Side-chain swaps in a minibinder against a Rhizobium DUF1064 protein

The starting design was a 64-residue minibinder that lay with its third strand paired, backbone to backbone, with a strand of its target, a DUF1064 domain-containing protein from Rhizobium. All structures and binding outcomes described here were computed rather than measured.

Target sequence: MSKPKRSKFRNEPVVIDGIRFDSKKEGNRWLELKALERAGEISHLVRQPKFYLFGSKGPVLMKSARYPNGRRATWRGDFAYFCSRRNKRICEDVKGMRTDMYLLKKASVLACYPGLEIVEI

Starting design: MILEGYKVKFSKYKNKDGTYTLYIELYNKKTDKAIIIFLTYEDSPPPKEEVFKLIKEILKEEEE

The binder's third strand, from D32 to L39, ran along target residues V46 to F54. On one side, the binder's first two strands reached target H44, V46, R89 and Y113. On the other, its helix covered target Y52 and F54 and formed salt bridges with target K50 and R72. Each trial altered the running best, which was initially this design.

Trial 1. D32→Q + E61→P changed an aspartate resting against target W30 and R47 and a helix glutamate paired with target R72. For these swaps, predicted binding was lower. Binder Q32 kept the old contacts, but P61 lost the salt bridge. That loss, or proline's poor fit in a helix, may have been responsible.

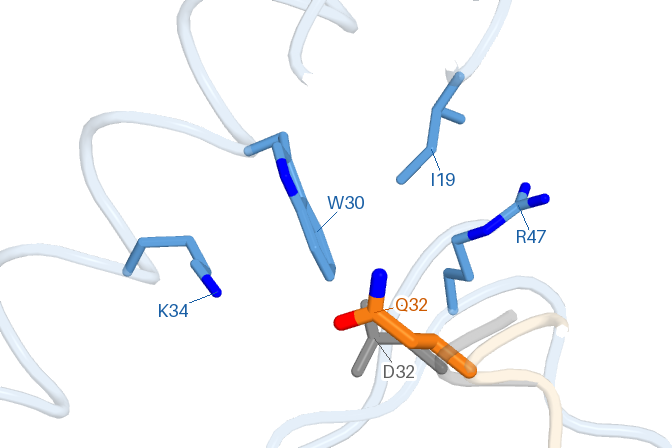
D32→Q beside target I19, W30, K34 and R47, with the old side chain gray, the new one orange and target residues blue. Here and below, any dashes link polar atoms that lie close in one sampled model; only those that persist from model to model count as bonds in the text.

Trial 2. In Y13→L + N15→H + K33→E + E57→Q, the tyrosine had contacted target R89 and Y113, the lysine R47 and Q48, and the glutamate R72; the asparagine had no stable partner. As far as modelled binding went, the set was detrimental. Binder E33 gained a salt bridge to target R47, and binder H15 reached target P114. These gains were perhaps outweighed by losing the hydrogen bond to target R89 and reducing a salt bridge with target R72 to a hydrogen bond.

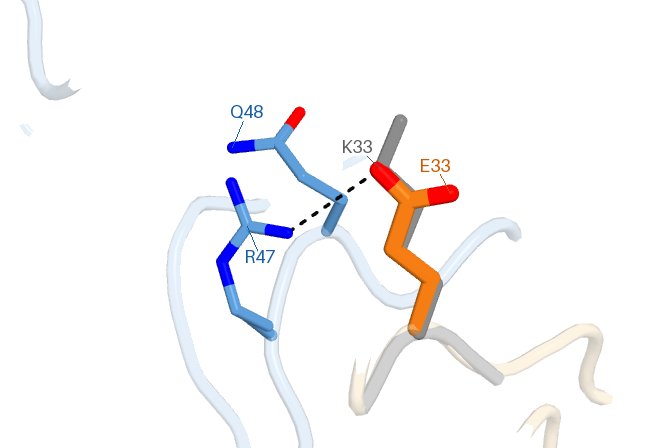
K33→E beside target R47 and Q48.

Trial 3. A34→G + F38→Q altered the third strand, where the alanine had touched target V46 and bonded to the K50 backbone, and the phenylalanine had met target F51 and Y113. The variant greatly improved predicted binding and became the running best. Binder G34 added a backbone bond to target R47, Q38 hydrogen-bonded to the backbone of target C112, and binder I36 gained contact with target Y113. The strand probably settled more closely, although neither swap could be credited alone.

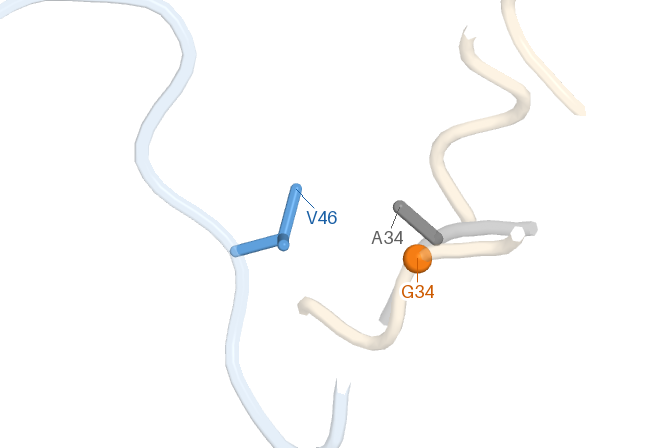
A34→G next to target V46.

Trial 4. S11→Y + Y23→W enlarged a serine hydrogen-bonded to target R89 and a tyrosine lying against target R89 and Y113. Judged against the running best, the pair diminished computed binding. Binder W23 kept the same partners, while Y11 only grazed target R89, so the added bulk apparently brought nothing to offset the lost bond.

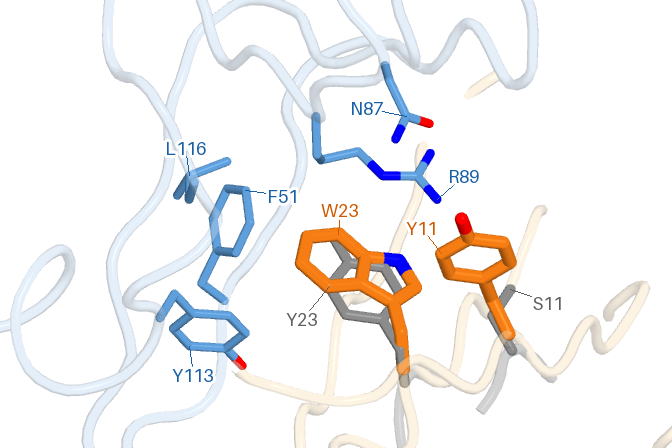
Y23→W and S11→Y among target F51, N87, R89, Y113 and L116.

Trial 5. E57→L + I58→V changed helix residues that had formed a salt bridge with target R72 and leaned on target Y52, respectively. For this pair, predicted binding was far lower. Both replacements still touched their partners, but the bridge vanished and binder L54 lost contact with target F54. The helix was probably held less snugly.

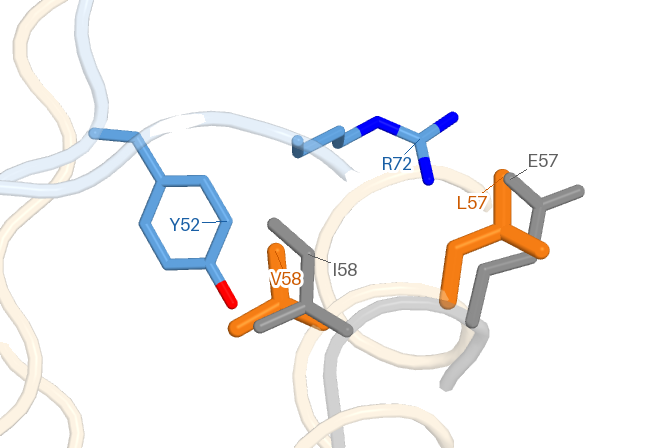
I58→V and E57→L with target Y52 and R72.

Trial 6. L39→I + E64→P replaced a leucine set against target F54 and the terminal glutamate, which had only brushed target R71. In terms of expected binding, the pair was strongly detrimental. Neither new residue held a stable contact. Isoleucine branches closer to the backbone than leucine, a shape that may have kept it from the target's F54 ring, though the proline could also have contributed.

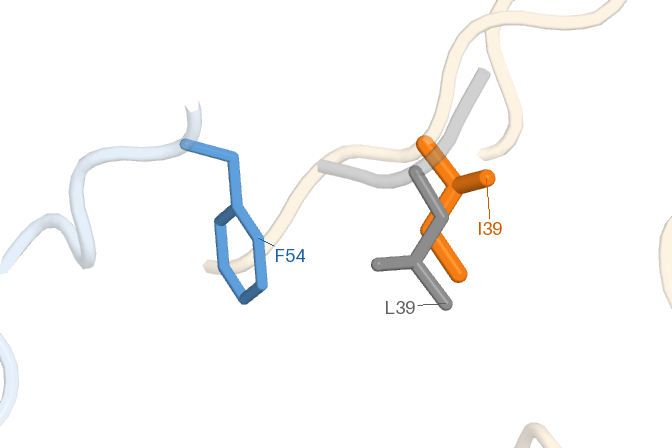
L39→I beside target F54.

Trial 7. K9→W + T31→E involved a lysine touching target H44 and a loop threonine with a backbone hydrogen bond to target R47. The variant did essentially nothing to predicted binding and was not kept. Both contacts survived, although binder G34 lost its bond to target R47. Neither site appeared to demand a particular side chain.

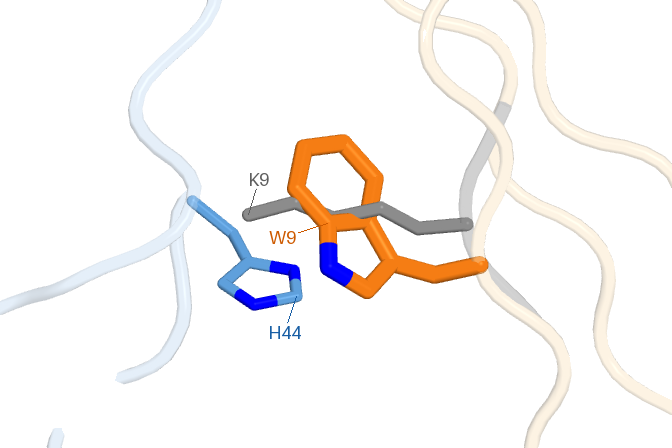
K9→W next to target H44.

Trial 8. E25→N + D32→K removed two acids, the first bonded to target H44 and R89, the second resting on target W30 and R47. Compared with the running best, the pair conferred weaker modelled binding. Binder N25 scarcely reached target H44 and V46, while K32 added contact with target I19. Poor coverage of target H44, or a positive charge beside target R47, could explain the decline.

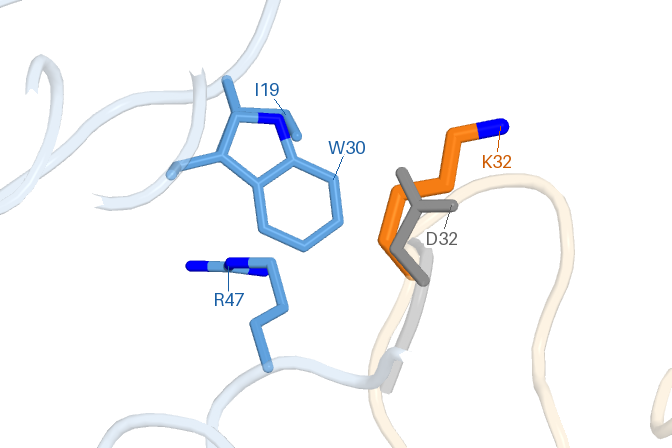
D32→K with target I19, W30 and R47.

Trial 9. E25→P + D32→G + Q38→Y + I58→F changed residues that had contacted, in order, target H44 and R89, W30 and R47, C112 and Y113, and Y52. For this set, computed binding was much lower. The binder could not be placed reliably, so no contacts explained the result. Proline within a strand was one plausible cause, since it lacks the backbone hydrogen used in sheet pairing.

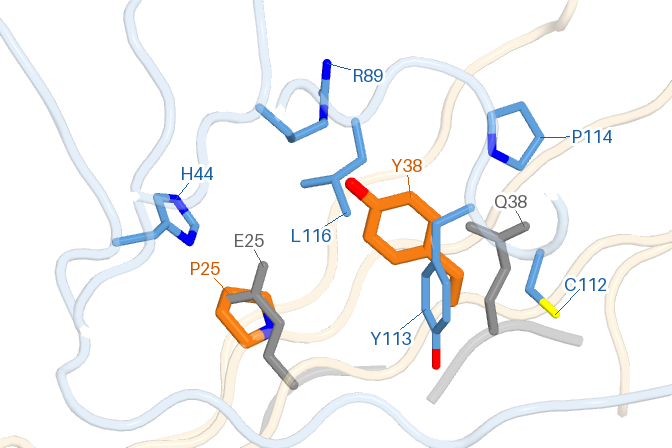
Q38→Y and E25→P with target H44, R89, C112 and Y113.

Trial 10. E25→L + Q38→N replaced the glutamate bonded to target H44 and R89 and shortened the glutamine at target C112 and Y113. As far as predicted binding went, the pair was beneficial, and it was carried forward. Binder L25 lay against target H44 and V46, and N38 kept the glutamine's contacts while adding a backbone hydrogen bond with target Y113. These gains seemingly outweighed losing the glutamate's polar bonds and the bond from binder G34 to target R47.

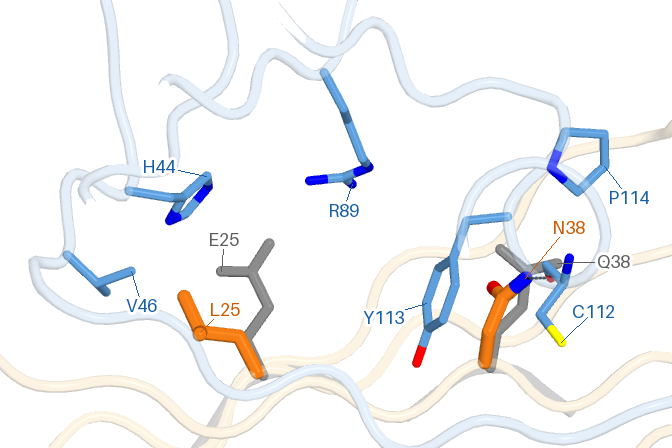
Q38→N and E25→L among target H44, V46, R89, C112 and Y113.

Trial 11. T31→I + E57→D altered the loop residue bonded to target R47 and a glutamate paired with target R72. Relative to the running best, the variant reduced expected binding. Binder I31 preserved the backbone bond, but D57 hardly reached target R72. Negative charge alone was apparently insufficient without glutamate's length.

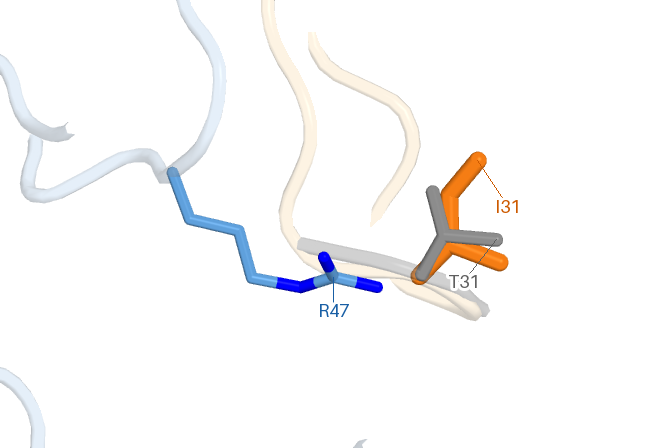
T31→I beside target R47.

Trial 12. In Y13→S + Y27→S + D32→A + I36→F, the tyrosines had respectively skimmed target R89 and covered V46, the aspartate had met target W30 and R47, and the isoleucine had lain against target F51 and Y113. Judged against the running best, the set improved predicted binding and was adopted. The serines made little or no contact, and binder A32 kept the aspartate's partners. Binder F36 additionally reached target V46, P49, A80 and R89, while binder G34 and I37 gained backbone bonds. Better filling of a largely hydrophobic pocket was the likeliest reason, although no swap was isolated.

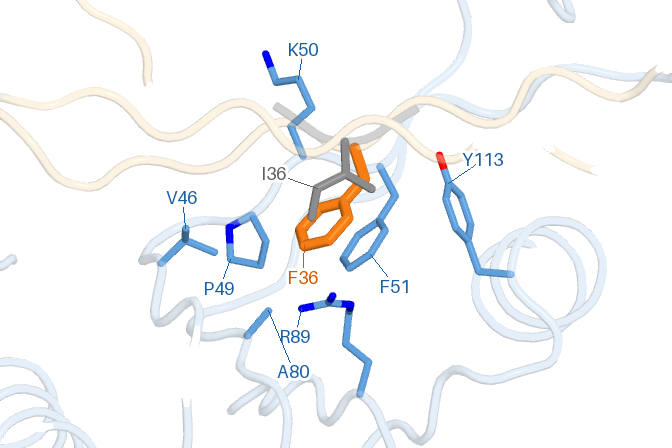
I36→F among target V46, P49, F51, A80, R89 and Y113.

Trial 13. A32→G + N38→K changed the alanine against target W30 and R47 and the asparagine hydrogen-bonded to target F54 and Y113. For these swaps, modelled binding was lower. Binder G32 retained only its backbone bond, and K38 reached target C112 but let go of Y113. Binder L39 and L54 also parted from target F54, suggesting that both ends of the strand had loosened.

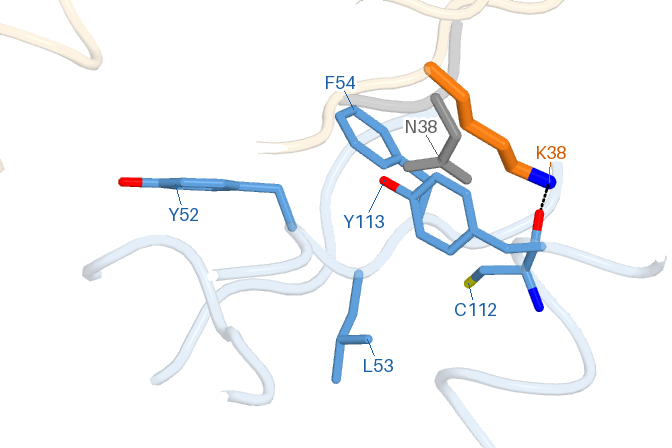
N38→K with target Y52, L53, F54, C112 and Y113.

Trial 14. K7→E + S11→E placed acids at first-strand positions that then had no stable target contact. In terms of computed binding, the pair was neutral, and it was set aside. Binder E11 formed a salt bridge with target R89, E7 remained unengaged, and binder L25 lost contact with target H44. The gain and loss may have cancelled.

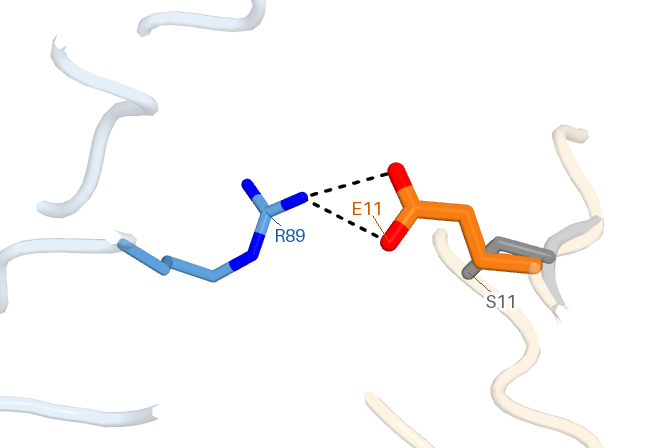
S11→E next to target R89.

Trial 15. T21→D + T40→R replaced one threonine with no lasting partner and another that grazed target S56. The variant left predicted binding essentially unchanged and was not retained. Binder D21 met target P114, which binder R40 only brushed. Nearby contacts shifted, with binder N38 bonding to target C112 instead of F54, apparently an even exchange.

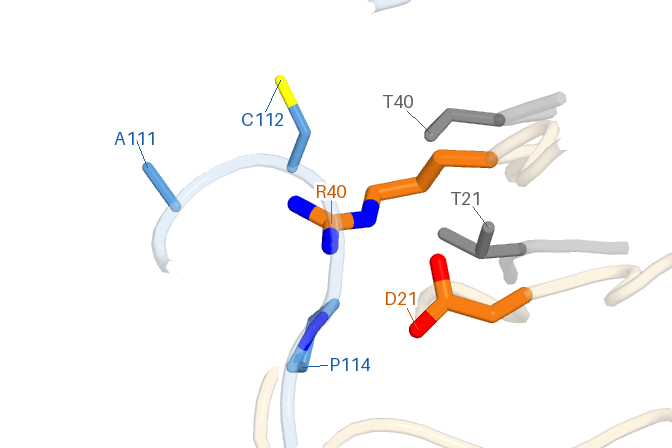
T40→R and T21→D with target A111, C112 and P114.

Trial 16. Y23→F + A32→H altered the tyrosine touching target Y113 and the alanine at target W30 and R47. Set against the running best, the pair conferred diminished binding in the prediction. Binder F23 contacted target R89 instead of Y113, and H32 added target I19. The missing hydroxyl or the bulkier histidine might have mattered, but the contacts offered no clear explanation.

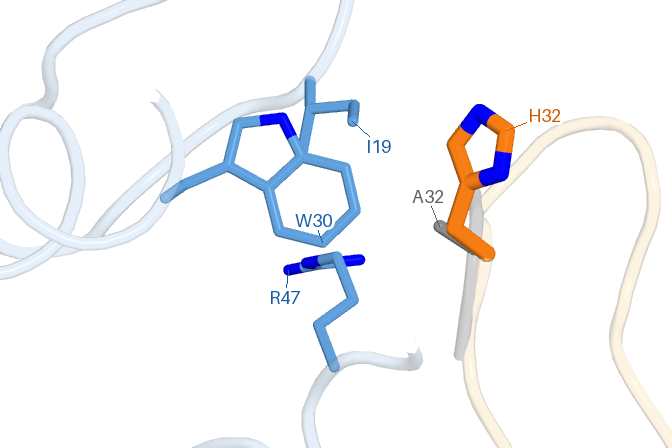
A32→H beside target I19, W30 and R47.

Trial 17. F36→Y + I37→V + L39→K + E57→F changed the pocket phenylalanine, two aliphatic residues against target F54, and a glutamate paired with target R72. For this set, expected binding was far lower. Binder Y36 lost target V46, V37 lost the backbone bond with target Y113, and F57 touched target R72 without a salt bridge. Binder K39 stayed against target F54. Placing a hydroxyl and a charge on nonpolar surfaces probably compounded the losses.

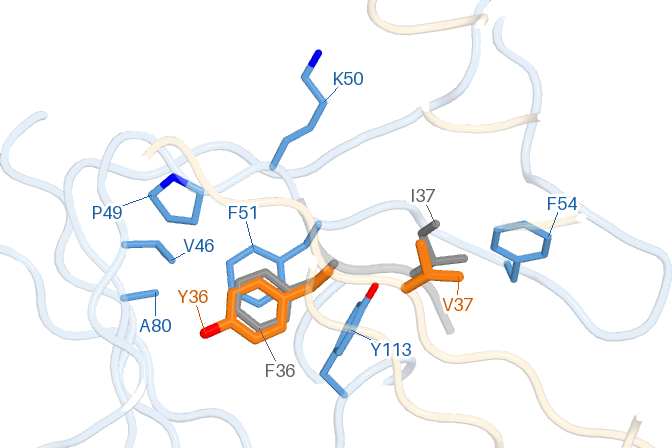
F36→Y and I37→V among target V46, P49, F51, F54, A80 and Y113.

Trial 18. S27→K + K56→R replaced a serine at the fringe of target V46 and a helix lysine with no regular partner. As far as modelled binding went, the pair was neutral, and the running best stood. Binder K27 lay against target V46 and hydrogen-bonded to the backbone of target L45, while binder R56 stayed unengaged. The new contacts perhaps only repaid the cost of ordering a flexible lysine.

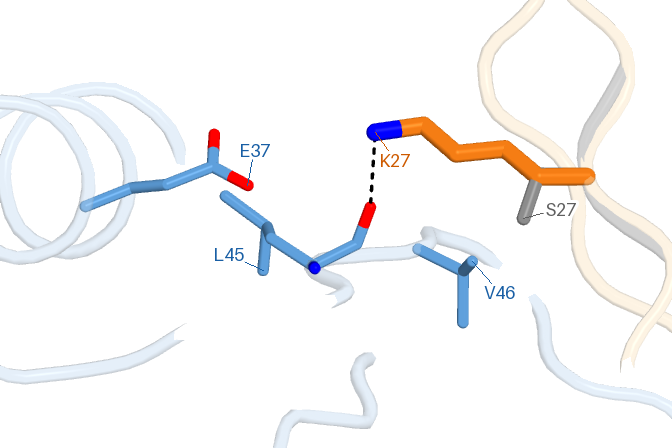
S27→K with target E37, L45 and V46.

Trial 19. F36→R + N38→Q + E57→Q + E62→Y changed the pocket phenylalanine, the asparagine at target F54 and Y113, and glutamates paired with target R72 and K50. The variant sharply reduced predicted binding. The binder sat differently, with its R36 near the like-charged target K50, its Q38 at target R47 and Q48, its Q57 at target F82 and R89, and its Y62 at target F51 and L116. A charge unsuited to the pocket, together with lost salt bridges, plausibly displaced the strand.

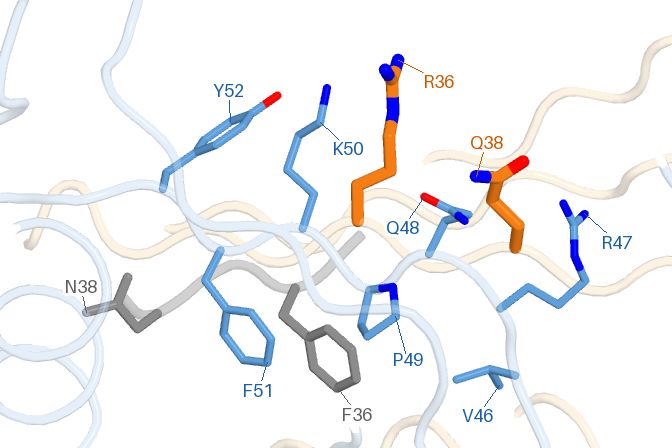
F36→R and N38→Q along target V46 to Y52.

The best design overall came from trial 12 and was predicted to bind far better than the start. It carried Y13→S + E25→L + Y27→S + D32→A + A34→G + I36→F + F38→N.

Final design: MILEGYKVKFSKSKNKDGTYTLYILLSNKKTAKGIFINLTYEDSPPPKEEVFKLIKEILKEEEE

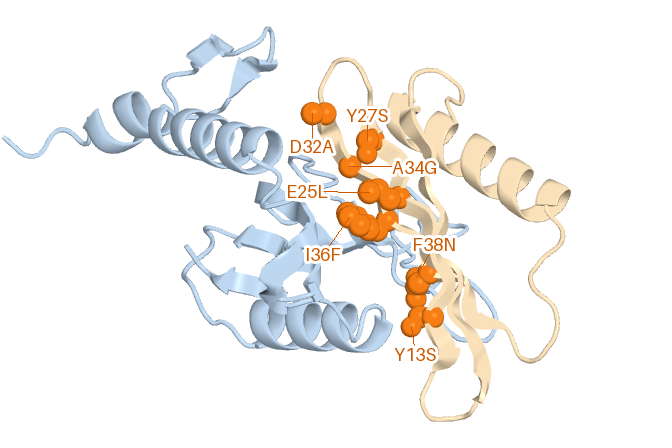
The final complex, with the target pale blue, the binder pale orange and side chains differing from the start as orange spheres.

Because swaps always came in groups, the preferences at single positions remain inferences. The predictions favored a binder strand paired with target R47 to Y52, with alanine at binder position 32 against target W30 and R47, glycine at 34, phenylalanine at 36 in the pocket around target F51, and a short amide at 38 bonding to target Y113. They also favored leucine at binder position 25 beside target H44, and keeping binder I35, I37, L39, L54 and I58 as a nonpolar cover for target Y52 and F54. On the binder's helix, glutamates at 57, 61 and 62 supplied the charge and reach to pair with target R72 and K50.

Extra peripheral contacts from binder positions 11, 21 and 27 brought no predicted gain. The predictions disfavored variants that put proline within a strand or helix, a hydroxyl or charge at binder position 36, an aromatic ring or lysine at 38, or glycine or a large side chain at 32, as well as every variant that replaced binder L39 or E57.